The starting design was a 113-residue nanobody set against a Paenibacillus protein containing an intracellular proteinase inhibitor BsuPI domain. All structures and outcomes here are computational predictions, untested by experiment.

Target sequence: MPKYTHANSANEGTFTPFLITDKEVVLTSVIAMHVSPGNRIILQMEVGWEKPMNWDMGEIEIVLRKDAPDGPVVYWTLESCFVSAHTIVEQVEIGENPVHVYYLSVLSSEHRAIIVGPYLLKCTVME

Starting nanobody, numbered sequentially along the chain: EVQLVESGGGVVQPGGSLRLSCVASRITVGDNTMAWYRQTPGNQRDWLATIYSSGKLMYADSVKGRFTVSRDNAKNTVYLQMNSLRPEDTALYYCRDRSGEYWGQGTLVTVSS

Here is the predicted structure of the unmutated complex.
């Protein structure tokens, strides 16, 4: 049973698309509140992105960090596309403290991704 | 097609160490991002560690300081050195590359006293 939810997002067209590099960029964050030890925290992540024209395949890394923008990594994935993608991924965390902050970050070590949106990070605290 | 074969699993006591190997064919490990995962029955696979083609390393917080990923390009092999093993590290361990839609059989690690 959900006891708390928080989400942040940006729609396509509300920001200028930008190339990401090997330097990690924080897209957004959420706060998981009302957490009791052992509660499941469901983190839903969405990233709309496309391949730069100078590559045959796009490549993006999606990172979820805990408690600080440079905090511990709790989720990582590597995704590819031939044109564009709306990548949707999920992580489940186990609550330890009454409040946890999560940060959604992206990078592309070979500069193979342009962030176009939408992007979203949503947390749901389950009893 | 790409083939990844994991090995090196076994039974070890808490606090012990194991070194896992992932031998690749049809891709060059030094030119690709490679990653290790593990899975317990009834659960999703958990990401553990990544080695980029550049040699840069990234670790899940749960294993940072205990696990080390490395590679030997001449043997086209990626390694996972696991130290200070705990019962909760008991799992089936897999390696993966960028194109890896398929999961091999994995290698079983059992940590029990």
């Amino acid at each position: 049973m959900p006891k708390y939810t928080h989400a942040n997002s940006a729609n396509e067209g509300t920001f200028t698309p930008f190339l990401i590099t090997d330097k990690e960029v924080v897209l957004t964050s959420v706060i998981a509140m009302h957490v009791s030890p052992g509660n499941r925290i469901i983190l839903q992540m969405e990233v709309g992105w496309e391949k730069p024209m100078n590559w045959d395949m796009g490549e993006i890394e999606i990172v979820l960090r805990k408690d600080a923008p440079d905090g511990p990594v709790v989720y990582w994935t590597l995704e590819s596309c031939f044109v564009s993608a709306h990548t949707i991924v999920e992580q489940v965390e186990i609550g330890e403290n009454p409040v946890h902050v999560y940060y959604l970050s992206v990078l592309s070590s070979e500069h193979r991704a342009i962030i176009v949106g939408p992007y979203l990070l949503k947390c749901t605290v389950m009893e | 097609e790409v083939q990844l074969v994991e090995s090196g699993g076994g039974v070890v006591q808490p606090g012990g160490s194991l070194r896992l190997s992932c031998v690749a064919s049809r891709i060059t490990v030094g030119d690709n991002t490679m990653a290790w995962y593990r899975q317990t029955p009834g659960n999703q696979r958990d990401w553990l560690a990544t080695i980029y083609s550049s040699g840069k390393l990234m670790y899940a917080d749960s294993v940072k300081g205990r696990f080390t990923v490395s590679r030997d390009n001449a043997k086209n092999t990626v390694y996972l050195q696991m130290n200070s093993l705990r019962p909760e590290d008991t799992a089936l361990y897999y390696c993966r590359d960028r194109s890896g839609e398929y999961w091999g059989q994995g290698t079983l690690v059992t940590v029990s006293s």

The nanobody lay across the target's strands, with Thr33 and Ala35 of CDR1, framework Trp47, and Thr50, Tyr52 and Met58 of CDR2 gathered around target Trp76. At one edge, framework Asp61 made a backbone hydrogen bond to target Val73. At the other, Arg98 of CDR3 formed a salt bridge with target Glu59. Each variant was built on the best design up to that point, called the parent sequence, and compared with it. All mutations were in the binder.

The Met58Ile change was predicted to hurt binding. Methionine had rested against target Val73 and Trp76, and with isoleucine the complex could not be placed reliably. A shorter, beta-branched side chain may fit that surface less well, even though it is also hydrophobic. Met58 stayed.

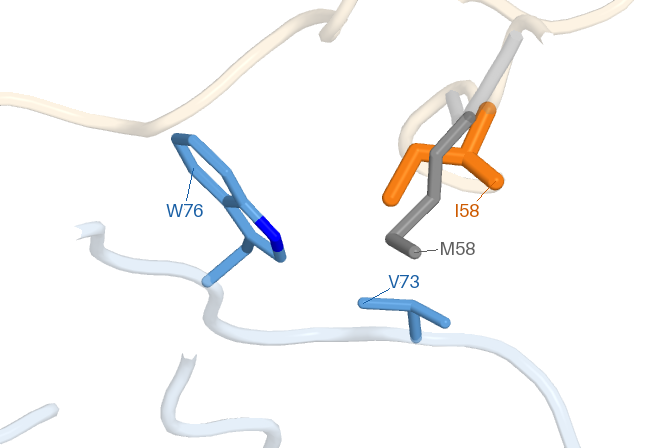
Met58Ile beside target Val73 and Trp76, with the old side chain in gray, the new one in orange and target residues in blue. These views use one predicted model apiece and draw its polar contacts as dashes; the text follows the consensus of the predictions, so the two can differ.

Tyr52Arg and Ser99Lys together gave a binder predicted to be more potent than the parent sequence. Tyr52 had hydrogen-bonded to target Glu61 and Trp76, whereas arginine lay against Glu61 and formed a salt bridge with it. In CDR3, Ser99 had no lasting contact, but lysine reached target Met57. Added positive charge plausibly suits this acidic region, although neither mutation can be credited alone. Both were carried forward.

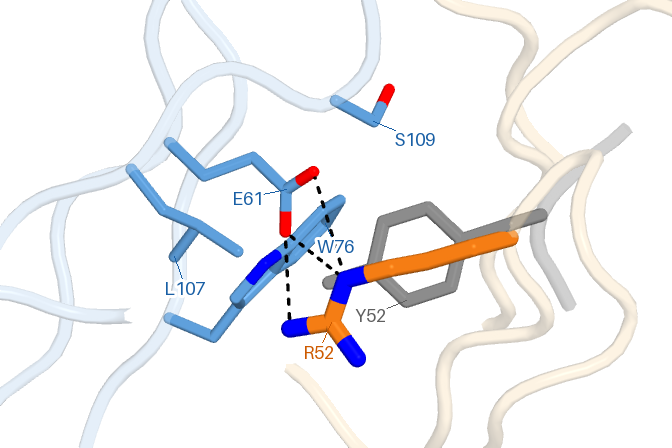
Tyr52Arg with target Glu61, Trp76, Leu107 and Ser109.

Judged against the new parent sequence, Met58Ala conferred greatly diminished predicted binding and was dropped. No dependable binding mode emerged. Alanine's methyl group probably cannot span the distance to target Val73 and Trp76, leaving their hydrophobic surface uncovered.

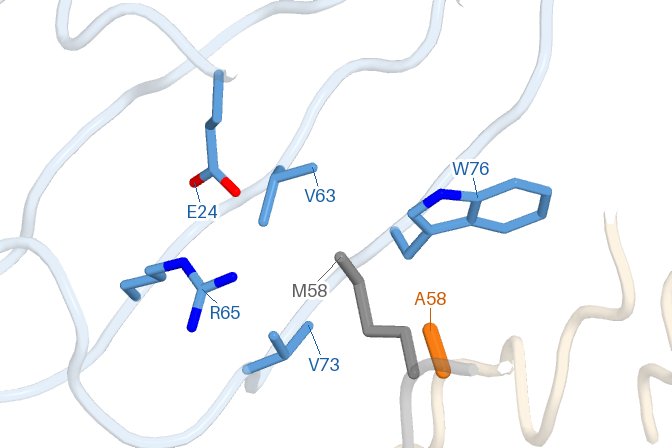
Met58Ala near target Val63, Val73 and Trp76.

Thr50His made the nanobody a much poorer binder in the prediction, so threonine was retained. It had sat against target Trp76, while the histidine variant had no well-defined placement. An imidazole ring may be too bulky for the space beside the indole.

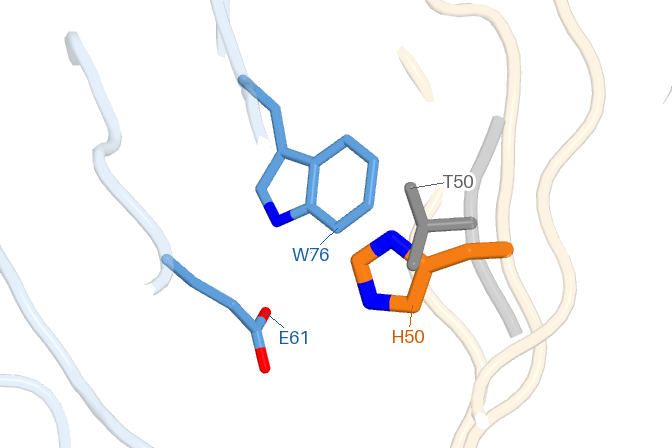
Thr50His next to target Glu61 and Trp76.

Thr33Ile rendered the binder stickier toward the target, as modelled, and joined the parent sequence. Both side chains touched target Trp76 and Leu78. Isoleucine keeps threonine's branching but replaces the hydroxyl with an ethyl group, which likely covers these nonpolar residues better.

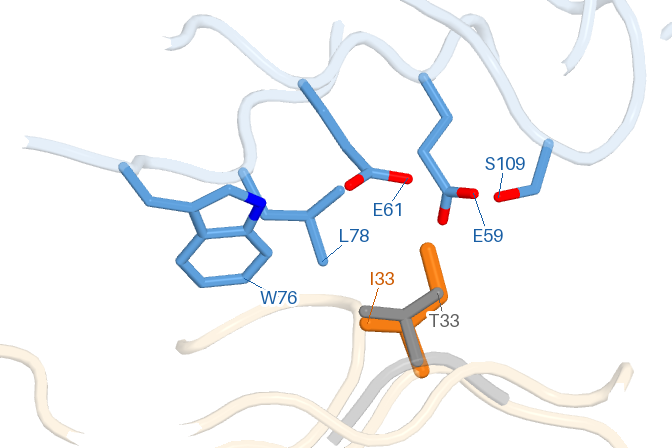
Thr33Ile with target Trp76, Leu78 and nearby Glu59 and Glu61.

The Ile33Asn change was predicted to hurt binding badly. Isoleucine's fit against target Trp76 and Leu78 gave way to an uncertain complex. Burying an amide against a hydrophobic patch costs hydrogen bonds to water, which may explain the result. Ile33 remained.

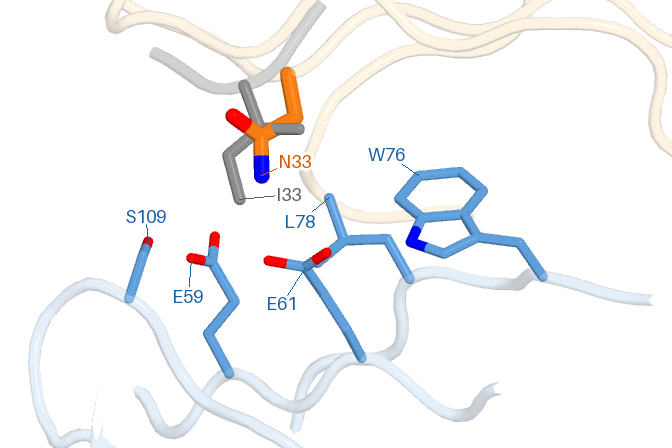
Ile33Asn facing target Trp76 and Leu78.

Met58Asp was expected to leave the binder far less potent, and was discarded. By now methionine touched target Val63 as well as Val73 and Trp76, but aspartate yielded no trustworthy arrangement. A short, charged side chain seems to offer neither the reach nor the nonpolar surface for this spot.

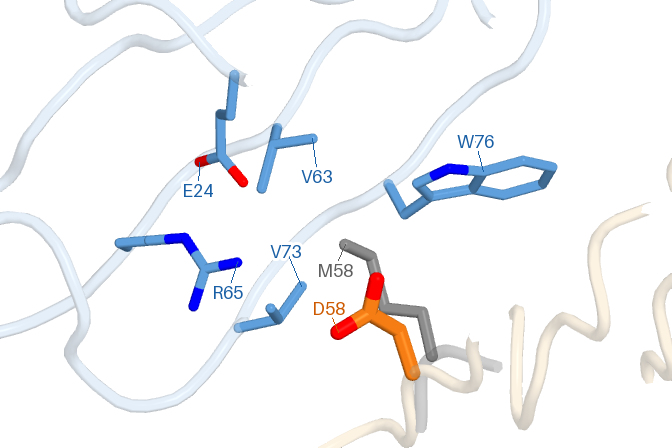
Met58Asp among target Glu24, Val63, Arg65, Val73 and Trp76.

Against the parent sequence, Arg98His conferred weaker predicted binding. Arginine had formed salt bridges with target Glu59 and Glu110, despite lying near the like-charged target Arg112. Histidine hydrogen-bonded to Glu59 and touched target Leu78, but being shorter and mostly neutral, it apparently could not make up for the lost ion pairs. Arg98 was kept.

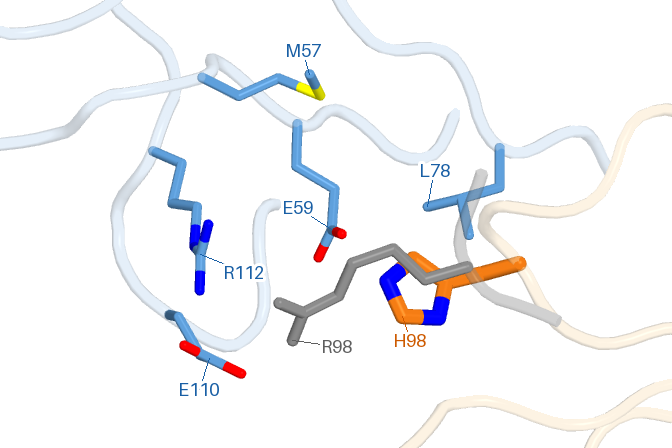
Arg98His with target Glu59, Leu78, Glu110 and Arg112.

Ala35Ser made the nanobody a better binder by prediction and was adopted. Alanine had packed against target Trp76, and serine only grazed it in this model, though it sat against the ring in later ones. The contacts do not account for the gain.

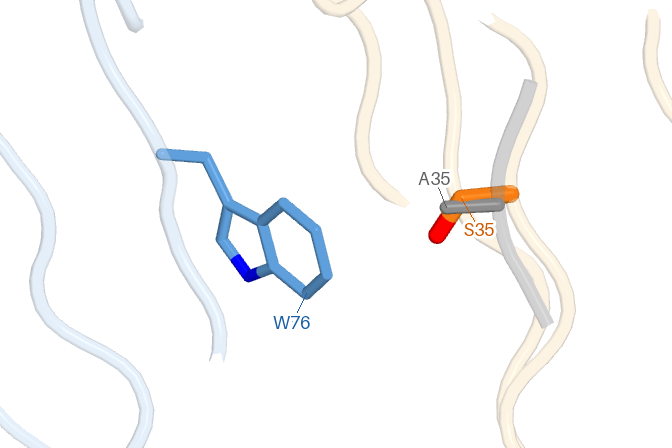
Ala35Ser beside target Trp76.

Ile33Val rendered the binder less sticky in the calculation, so isoleucine stayed. Valine still met target Trp76 and Leu78, but with one carbon fewer it presumably filled the space less completely. Together with threonine and asparagine, this suggested that both size and hydrophobicity count here.

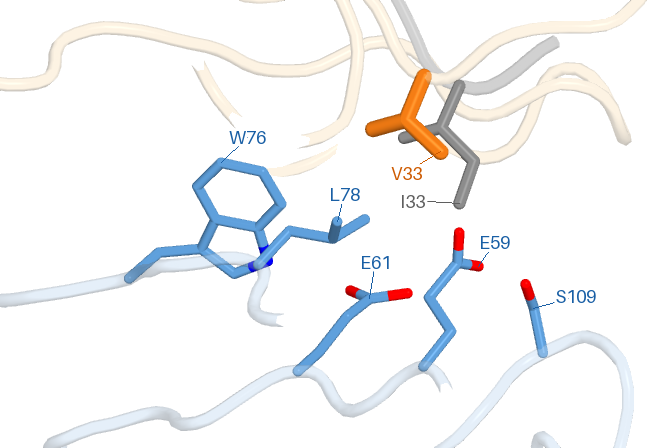
Ile33Val against target Trp76 and Leu78.

The Glu101Arg change was predicted to help binding and entered the parent sequence. Neither side chain at this CDR3 position held a consistent contact with the target. Reversing the charge might improve long-range attraction to an acidic partner, but no direct interaction explains the result.

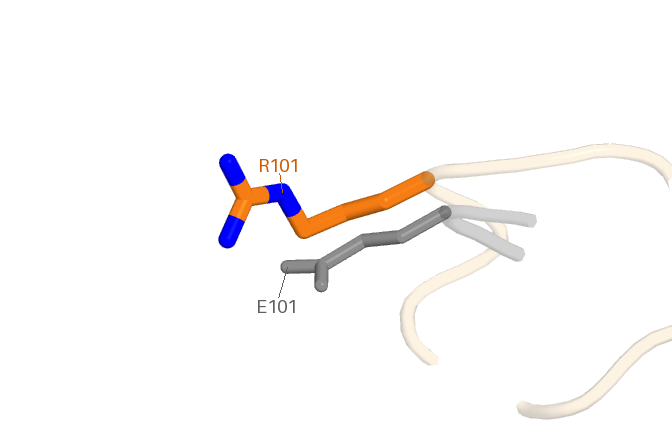
Glu101Arg, with no target residue close enough to be drawn.

Arg52His produced a binder computed to be much less potent, and was not kept. Histidine still touched target Glu61, but a hydrogen bond replaced arginine's salt bridge. That points to a preference for a full positive charge opposite this carboxylate.

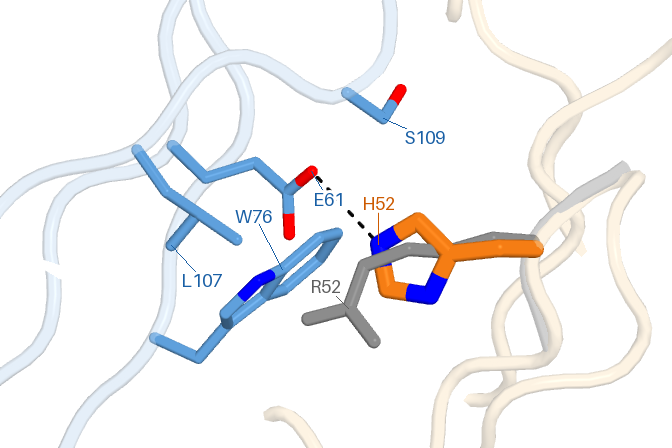
Arg52His with target Glu61, Trp76, Leu107 and Ser109.

Judged against the parent sequence, Ser35Ala combined with Met58Ala conferred sharply reduced predicted binding. Serine had contacted target Trp76, and methionine had covered target Val63, Val73 and Trp76. Without them the model could not settle on a complex. Met58Ala alone had been very damaging earlier and may be explanation enough, though the two effects were not separated here. Neither mutation was retained.

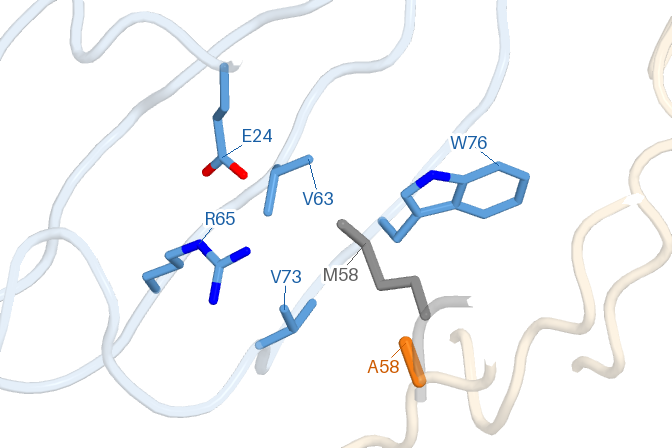
Met58Ala, one of the two mutations, near target Val63, Val73 and Trp76.

Arg98Phe made the nanobody a far poorer binder in the model and was set aside. The phenyl ring lay against target Glu59 and Leu78, but the salt bridges to Glu59 and Glu110 were gone. As with histidine, extra packing did not appear to replace charge, and phenylalanine cannot even offer the carboxylates a conventional hydrogen bond.

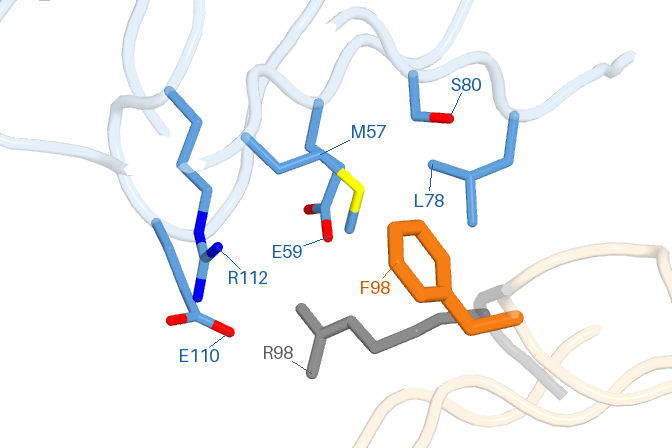
Arg98Phe with target Glu59, Leu78, Glu110 and Arg112.

Ser35Leu was predicted to render the binder much less sticky, so serine remained. It had fitted against target Trp76, while leucine left the docking unresolved. Since both alanine and serine were accommodated, the likeliest problem is a lack of room.

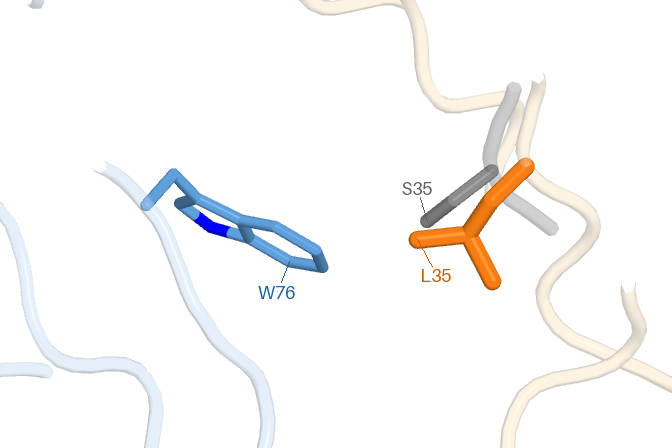
Ser35Leu next to target Trp76.

The Thr50Arg change hurt predicted binding severely and was rejected. Arginine kept threonine's contact with target Trp76 and added a salt bridge to target Glu61. However, binder Arg52 lost its hold on Glu61, and binder Lys56 lost a salt bridge to target Asp22. New contacts from Arg52 to target Ser109 and from Arg98 to target Leu78 did not compensate. The large side chain seems to have displaced an existing pairing, consistent with the crowding suspected for histidine.

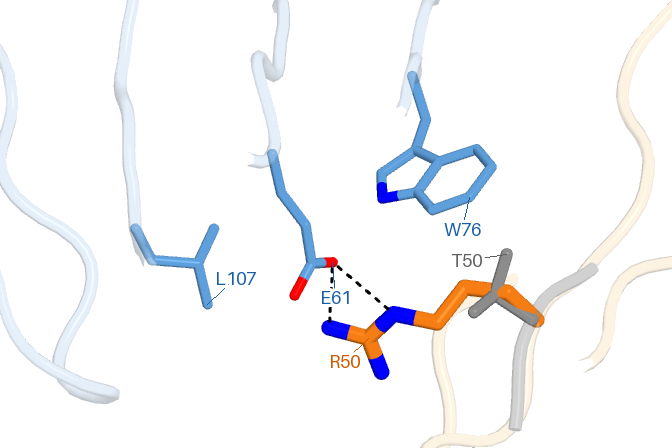
Thr50Arg with target Glu61, Trp76 and Leu107.

Arg52Lys was expected to make the binder less potent, and arginine stayed. Lysine preserved the salt bridge to target Glu61 but no longer packed against it. Binder Lys56 also lost its pairing with target Asp22, while binder Trp47 and Arg98 gained packing on target Tyr75 and Glu59, respectively. The penalty was smaller than for histidine, suggesting that charge does much of the work and arginine's broad guanidinium group adds a better fit.

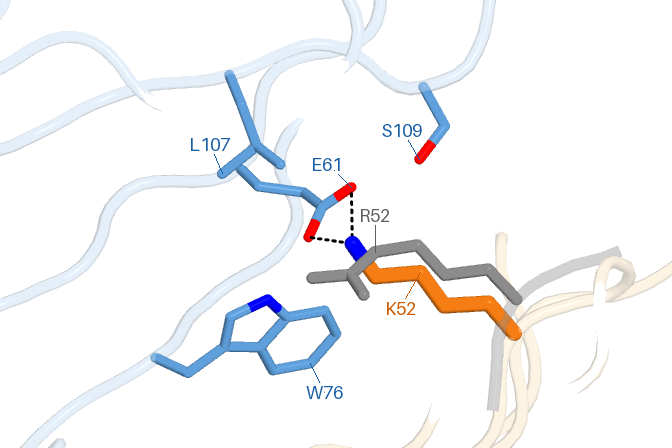
Arg52Lys with target Glu61, Trp76, Leu107 and Ser109.

The best design overall carried Thr33Ile, Ala35Ser, Tyr52Arg, Ser99Lys and Glu101Arg. It was predicted to bind far better than the starting nanobody, with a confidently modelled interface.

Final sequence: EVQLVESGGGVVQPGGSLRLSCVASRITVGDNIMSWYRQTPGNQRDWLATIRSSGKLMYADSVKGRFTVSRDNAKNTVYLQMNSLRPEDTALYYCRDRKGRYWGQGTLVTVSS

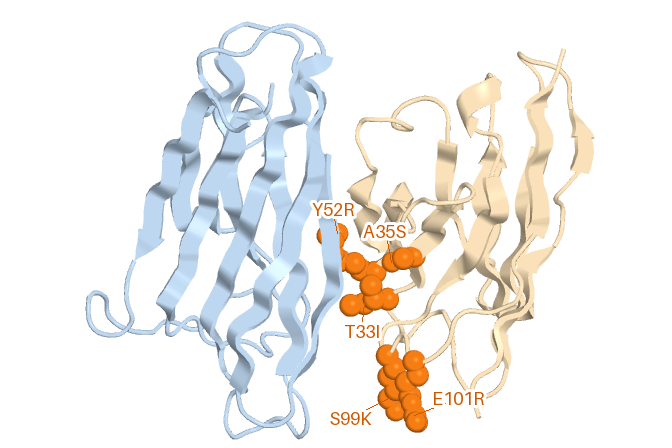
The whole final complex, with the target in pale blue, the binder in pale orange and side chains that differ from the start as orange spheres.

For this target, the predictions favor a close-fitting, largely hydrophobic cover over its Trp76, flanked by positive charges. In the binder, that means isoleucine at position 33 for target Trp76 and Leu78, and a long, flexible methionine at 58 for target Val63, Val73 and Trp76. Positions 35 and 50 did best with small side chains, serine and threonine. Binder Trp47 and Asp61, never varied, supplied packing and a backbone hydrogen bond around target Val73.

Around that core, the models prefer arginine at binder position 52 for target Glu61 and at 98 for target Glu59 and Glu110, with binder Lys56 pairing with target Asp22. Binder Lys99 and Arg101 made no steady contact in the final complex, so the case for them rests less on structure. The predictions argue against shortening the side chain at 58, putting a smaller or polar one at 33, adding bulk at 35 or 50, and giving up either arginine at 52 or 98. Even a new salt bridge was disfavored when it came at the expense of those already in place.